Mutating an antibody Fv against a Deinococcus RelE family toxin

The target was a RelE family toxin from a type II toxin-antitoxin system of Deinococcus.

Target sequence: MTGPQATGPYQVNLTPKAVEMLEAVTDRREREALLERIEALAADPELQGKALLGELRGHRSVRAVGQRYRIVYRVIRDEVVVLVIGVGRRREGNRRDVYAQIERLDADEREK

Starting heavy and light chains, each numbered sequentially: VH: EVQLLESGGGLVQPGGSLRLSCAASGFTLGTYTMNWVRQAPGKGLEWVSSIIIIKGKIYYADSVKGRFTISRDNSKNTLYLQMNSLRAEDTAVYYCAGGNLQGNLIVWGQGTTVTVSS VL: DIQMTQSPSSLSASVGDRVTITCRSSQRIGDRLNWYQQKPGKAPKLLIFVASRLQSGVPSRFRGSGSETDFTLTISGLQPEDSATYYCQQAYSSPLTFGGGTKVEIK

All structures and binding outcomes here were computed, and none was tested by experiment.

The first candidate carried light Pro95→Ser, and predicted binding stayed about level. Neither residue at this CDR-L3 position kept a steady contact with the toxin, which probably explained the tolerance. The starting design remained the running best.

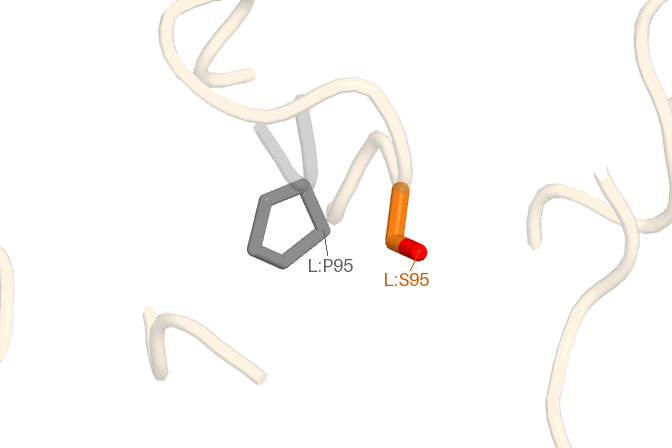
Light Pro95→Ser, with no target residue near enough to draw; close-ups show old side chains in gray, new ones in orange and target residues in blue. These views use one predicted model apiece and draw its polar contacts as dashes; some don't hold up in repeat predictions, and the text doesn't count them.

Modeling suggested that heavy Ile54→Tyr cost the binder much of its affinity. The CDR-H2 isoleucine had rested against the toxin's helical residues Leu22, Arg31 and Leu35, whereas the mutant could not be placed reliably. A broad, rigid ring may have fitted poorly where a compact aliphatic side chain had sat. The mutation was dropped.

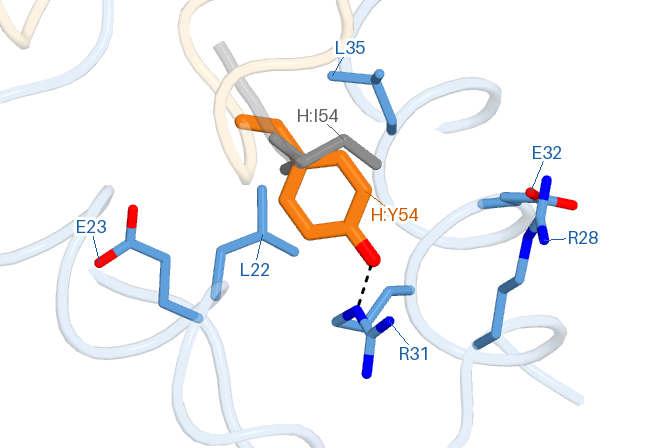
Heavy Ile54→Tyr beside target Leu22, Arg31, Leu35 and their neighbors.

Against the running best, heavy Ile53→Met/heavy Asn104→Gln/light Pro95→Ser was predicted to bind better. The binder shifted, and heavy position 53 exchanged packing on target Leu14 for a faint touch on Val19 and Glu23. Heavy 104 still only grazed target Gln11, and light 95 stayed clear. Heavy Thr31 gained a hydrogen bond to the target's Leu14 backbone, while heavy Asn100 lost one to Gln11. No single mutation could be credited, and all three were carried forward.

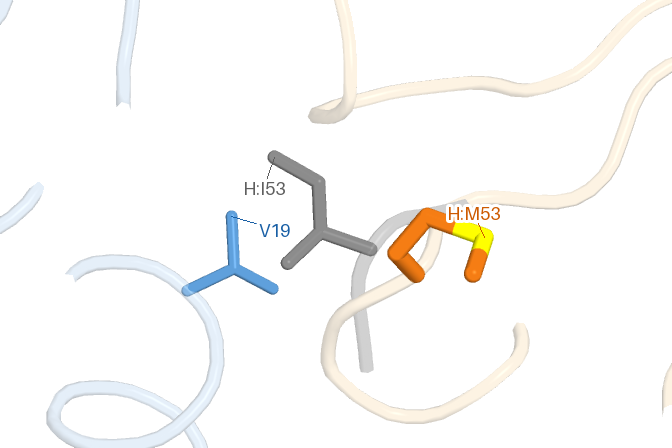
Heavy Ile53→Met near target Val19, with the old binder laid onto the new pose.

Heavy Ile54→Phe was classed by the calculation as affinity-reducing. The ring kept isoleucine's contacts with target Leu22, Glu23 and Arg31 and added Val19. However, heavy Thr31 lost its bond to Leu14, and light Ser56 left target Glu79. Accommodating the ring apparently disturbed contacts elsewhere, and isoleucine was kept.

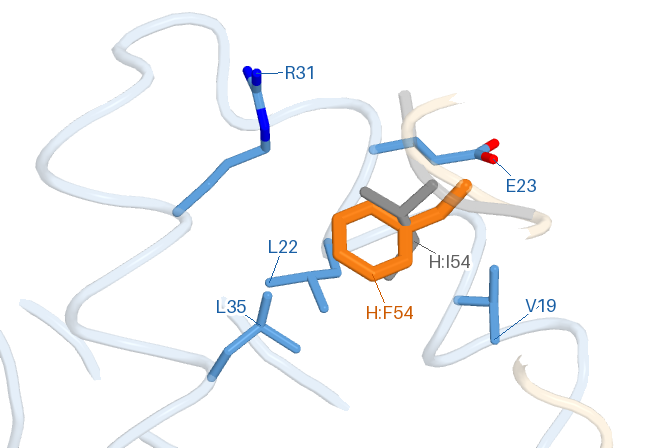
Heavy Ile54→Phe among target Val19, Leu22, Glu23, Arg31 and Leu35.

The light Tyr92→Gly candidate showed a computed gain in affinity. This CDR-L3 position made no lasting target contact before or after. Elsewhere, heavy Tyr32 settled against target Leu35 and light Arg53 bonded to the backbone of target Pro9, although the bond from heavy Thr31 to Leu14 was lost. Any benefit was presumably indirect, perhaps through a more pliable loop. This became the running best.

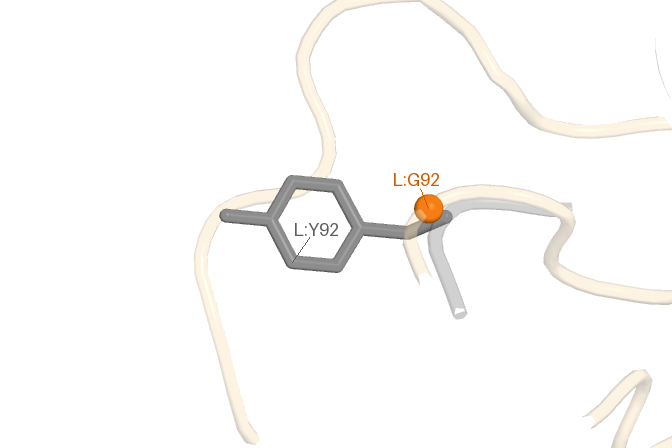
Light Tyr92→Gly, with no target residue close enough to be shown.

With heavy Ile54→Phe on this new background, predicted binding moved sharply downward. Phenylalanine added target Leu35 to isoleucine's partners, Val19, Leu22, Glu23 and Arg31. Yet light Arg53 lost its bond to Pro9, and heavy Phe27 parted from target Asp108. Touching more residues did not mean fitting better, and the ring was again rejected.

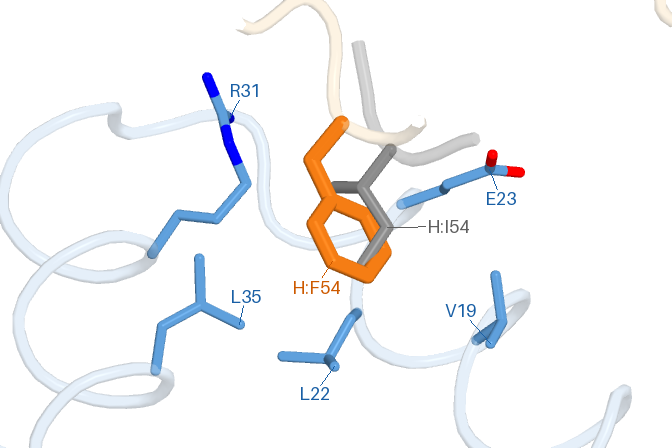
Heavy Ile54→Phe with target Val19, Leu22, Glu23, Arg31 and Leu35.

Upon light Phe49→Gln, the modeled binder lost a great deal of affinity. Although a framework residue, the phenylalanine had lain against Gln11 on a toxin strand, and no dependable pose emerged without it. A flexible, polar side chain probably could not replace that flat supporting surface. Phenylalanine stayed.

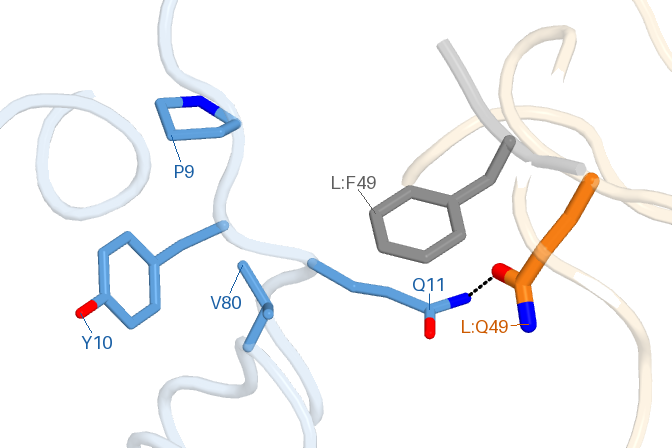
Light Phe49→Gln near target Pro9, Tyr10, Gln11 and Val80.

Heavy Ile106→Gln was expected to bind better than the running best. The CDR-H3 isoleucine had merely brushed target Gln11 and Asn13, whereas glutamine hydrogen-bonded to both. An amide can both donate and accept hydrogen bonds, which likely suited these two amide partners. Light Phe49 also gained packing on target Val80, and the mutation was adopted.

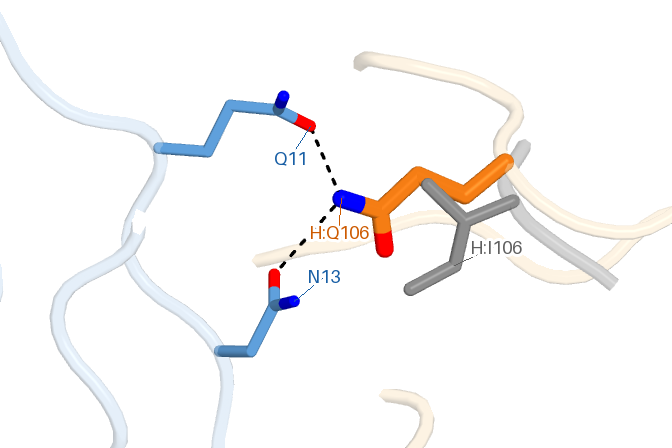
Heavy Ile106→Gln beside target Gln11 and Asn13.

The prediction for heavy Gln102→Met was reduced affinity. This CDR-H3 glutamine had bonded to the backbone of target Tyr10 and Val12 while packing on Gln11 and Val12. Methionine lay instead against helical Glu39 and Ala42. Though similar in length, it lacked the amide that had apparently secured the strand's edge, and it was not retained.

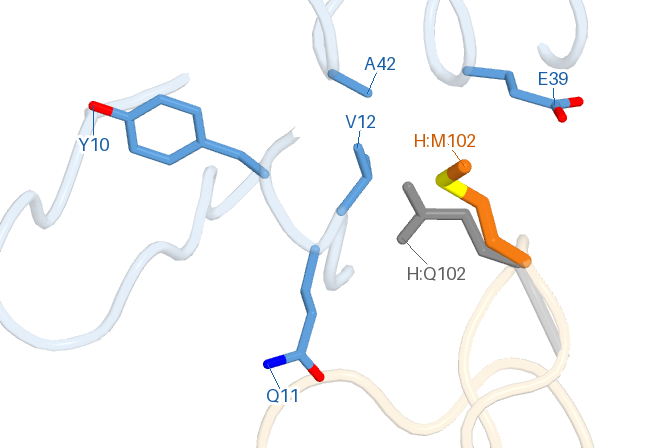
Heavy Gln102→Met with target Tyr10, Gln11, Val12, Glu39 and Ala42.

The heavy Asn100→Ser candidate registered a loss in computed affinity. Asparagine in CDR-H3 had hydrogen-bonded to target Asn13, but the shorter serine found no stable partner. The pose moved, and heavy Gln106 lost both its bonds. New bonds from light Arg53 to the backbone of target Glu79 and Val80 evidently did not compensate. Asparagine, which seemed to help position its loop, was kept.

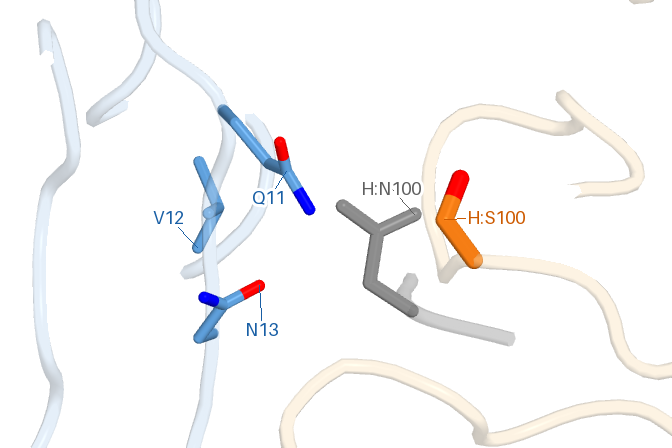
Heavy Asn100→Ser near target Gln11, Val12 and Asn13.

For light Val50→Ile, the predicted direction of binding was upward. Both side chains packed from CDR-L2 onto Pro9 in a toxin loop, and light Arg53 now packed there too. One extra carbon may have made a snugger seat for the nonpolar proline ring. This candidate became the running best.

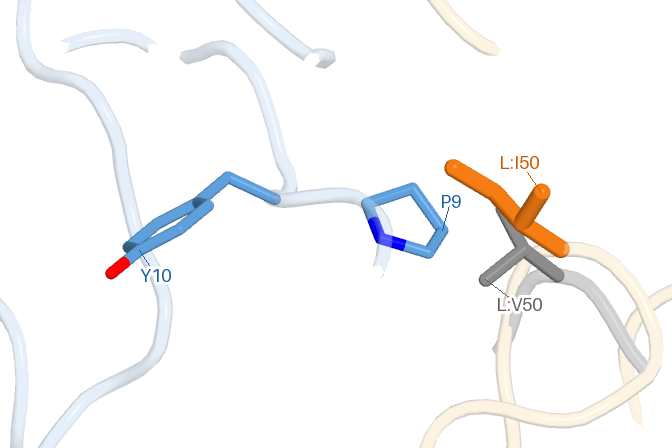
Light Val50→Ile beside target Pro9 and Tyr10.

Modeling indicated that light Arg32→Tyr weakened binding severely. The CDR-L1 arginine had formed a salt bridge with target Glu39, and the tyrosine mutant yielded no trustworthy pose. Loss of the positive charge, the ring's shape or both could have been responsible. The mutation was discarded.

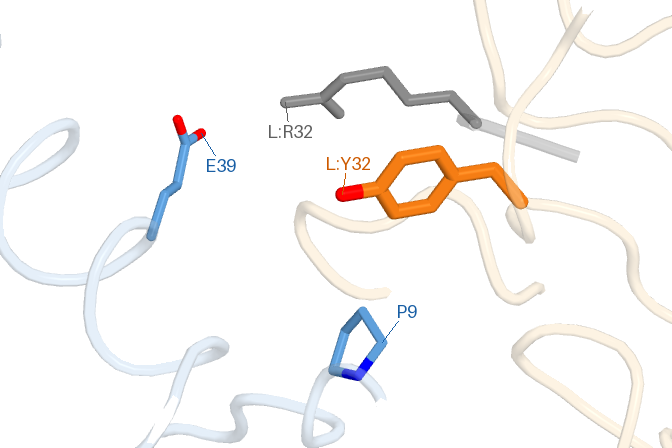
Light Arg32→Tyr with target Pro9 and Glu39.

Compared with the running best, heavy Gly30→Ile/heavy Met53→Phe/light Ser56→Asn was predicted to bind far worse. Heavy Ile30 packed on target Pro16 and heavy Phe53 on Val19 and Leu22, where their predecessors had made only glancing contact. However, heavy Ile54 lost Val19 and heavy Lys55 lost its packing on target Glu23. Light Asn56 also gave up serine's bond to the target's Asp78 backbone and its packing on Glu79. The blame could not be apportioned, and none was kept.

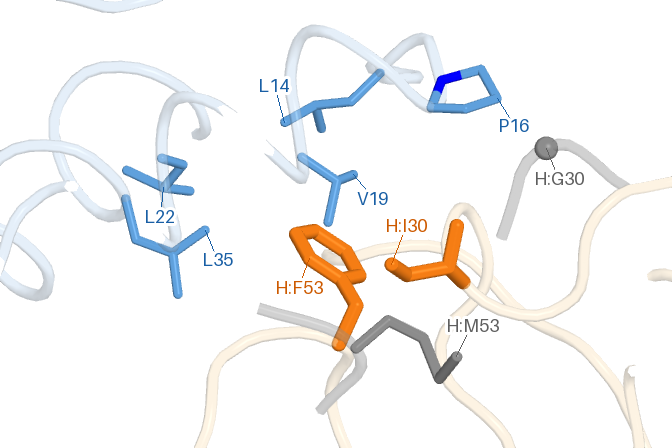
Heavy Gly30→Ile/Met53→Phe near target Pro16, Val19 and Leu22, with the old binder superposed on the new pose.

Heavy Phe27→Leu/heavy Ile54→Arg/light Phe49→Tyr was classed as strongly affinity-reducing in the model. The original residues had packed, respectively, on target Lys112, on Val19 and Leu22, and on Tyr10, Gln11 and Val80. The mutant had no credible pose. Placing arginine on a hydrophobic patch near target Arg31 was a plausible liability, but no candidate isolated it. All three were set aside.

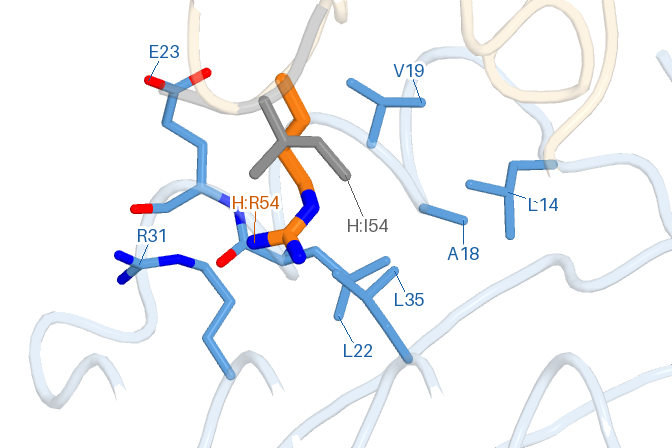
Heavy Ile54→Arg near target Val19, Leu22 and Arg31, with the variant laid onto the earlier design's pose.

The light Arg32→Lys candidate showed essentially no change in predicted affinity. Lysine only skimmed target Glu39, so the salt bridge itself appeared dispensable. Taken with the tyrosine result, this suggested that a flexible, positive side chain was enough. The running best kept arginine.

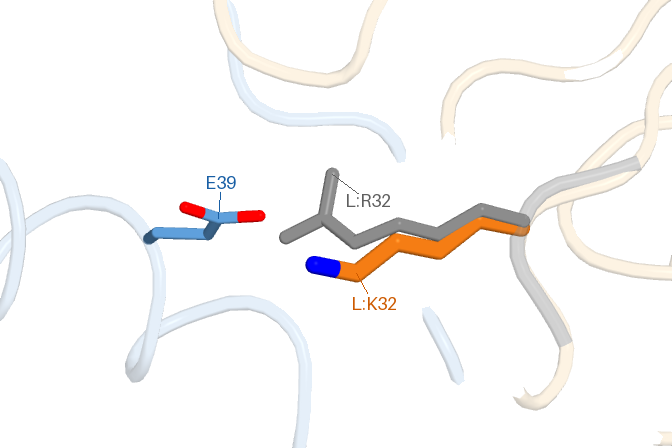
Light Arg32→Lys beside target Glu39.

The best design overall carried heavy Ile53→Met/Asn104→Gln/Ile106→Gln and light Val50→Ile/Tyr92→Gly/Pro95→Ser. It was predicted to bind far better than the start, with a confidently modeled interface.

Final sequences: VH: EVQLLESGGGLVQPGGSLRLSCAASGFTLGTYTMNWVRQAPGKGLEWVSSIIMIKGKIYYADSVKGRFTISRDNSKNTLYLQMNSLRAEDTAVYYCAGGNLQGQLQVWGQGTTVTVSS VL: DIQMTQSPSSLSASVGDRVTITCRSSQRIGDRLNWYQQKPGKAPKLLIFIASRLQSGVPSRFRGSGSETDFTLTISGLQPEDSATYYCQQAGSSSLTFGGGTKVEIK

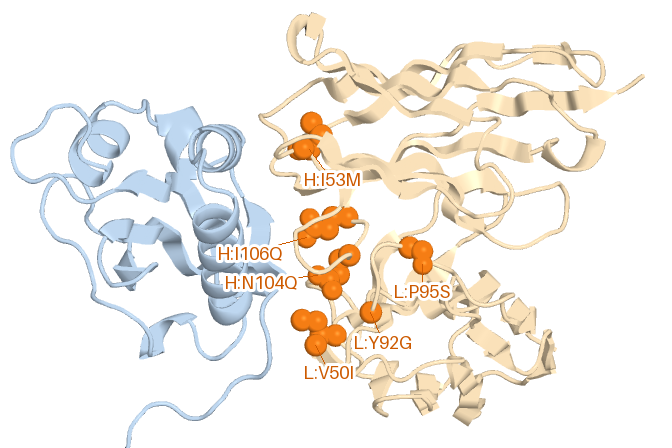
The final complex, with the target in pale blue, the binder in pale orange and side chains differing from the start as orange spheres.

Along the toxin's Tyr10 to Asn13 stretch, the predictions favored amides from CDR-H3: Asn100 for Asn13, Gln102 for the backbone, and Gln106 for Gln11 and Asn13. Beside these they favored light Phe49 against Tyr10, Gln11 and Val80, and light Ile50 against Pro9. On the toxin's helices, they favored compact heavy Ile54 on Val19 and Leu22, and arginine or lysine at light 32 near Glu39. Glycine at light 92 was preferred without a direct contact. They disfavored aromatic rings at heavy 54, tyrosine at light 32, glutamine at light 49, and loss of the CDR-H3 amides, even when a replacement brought new contacts.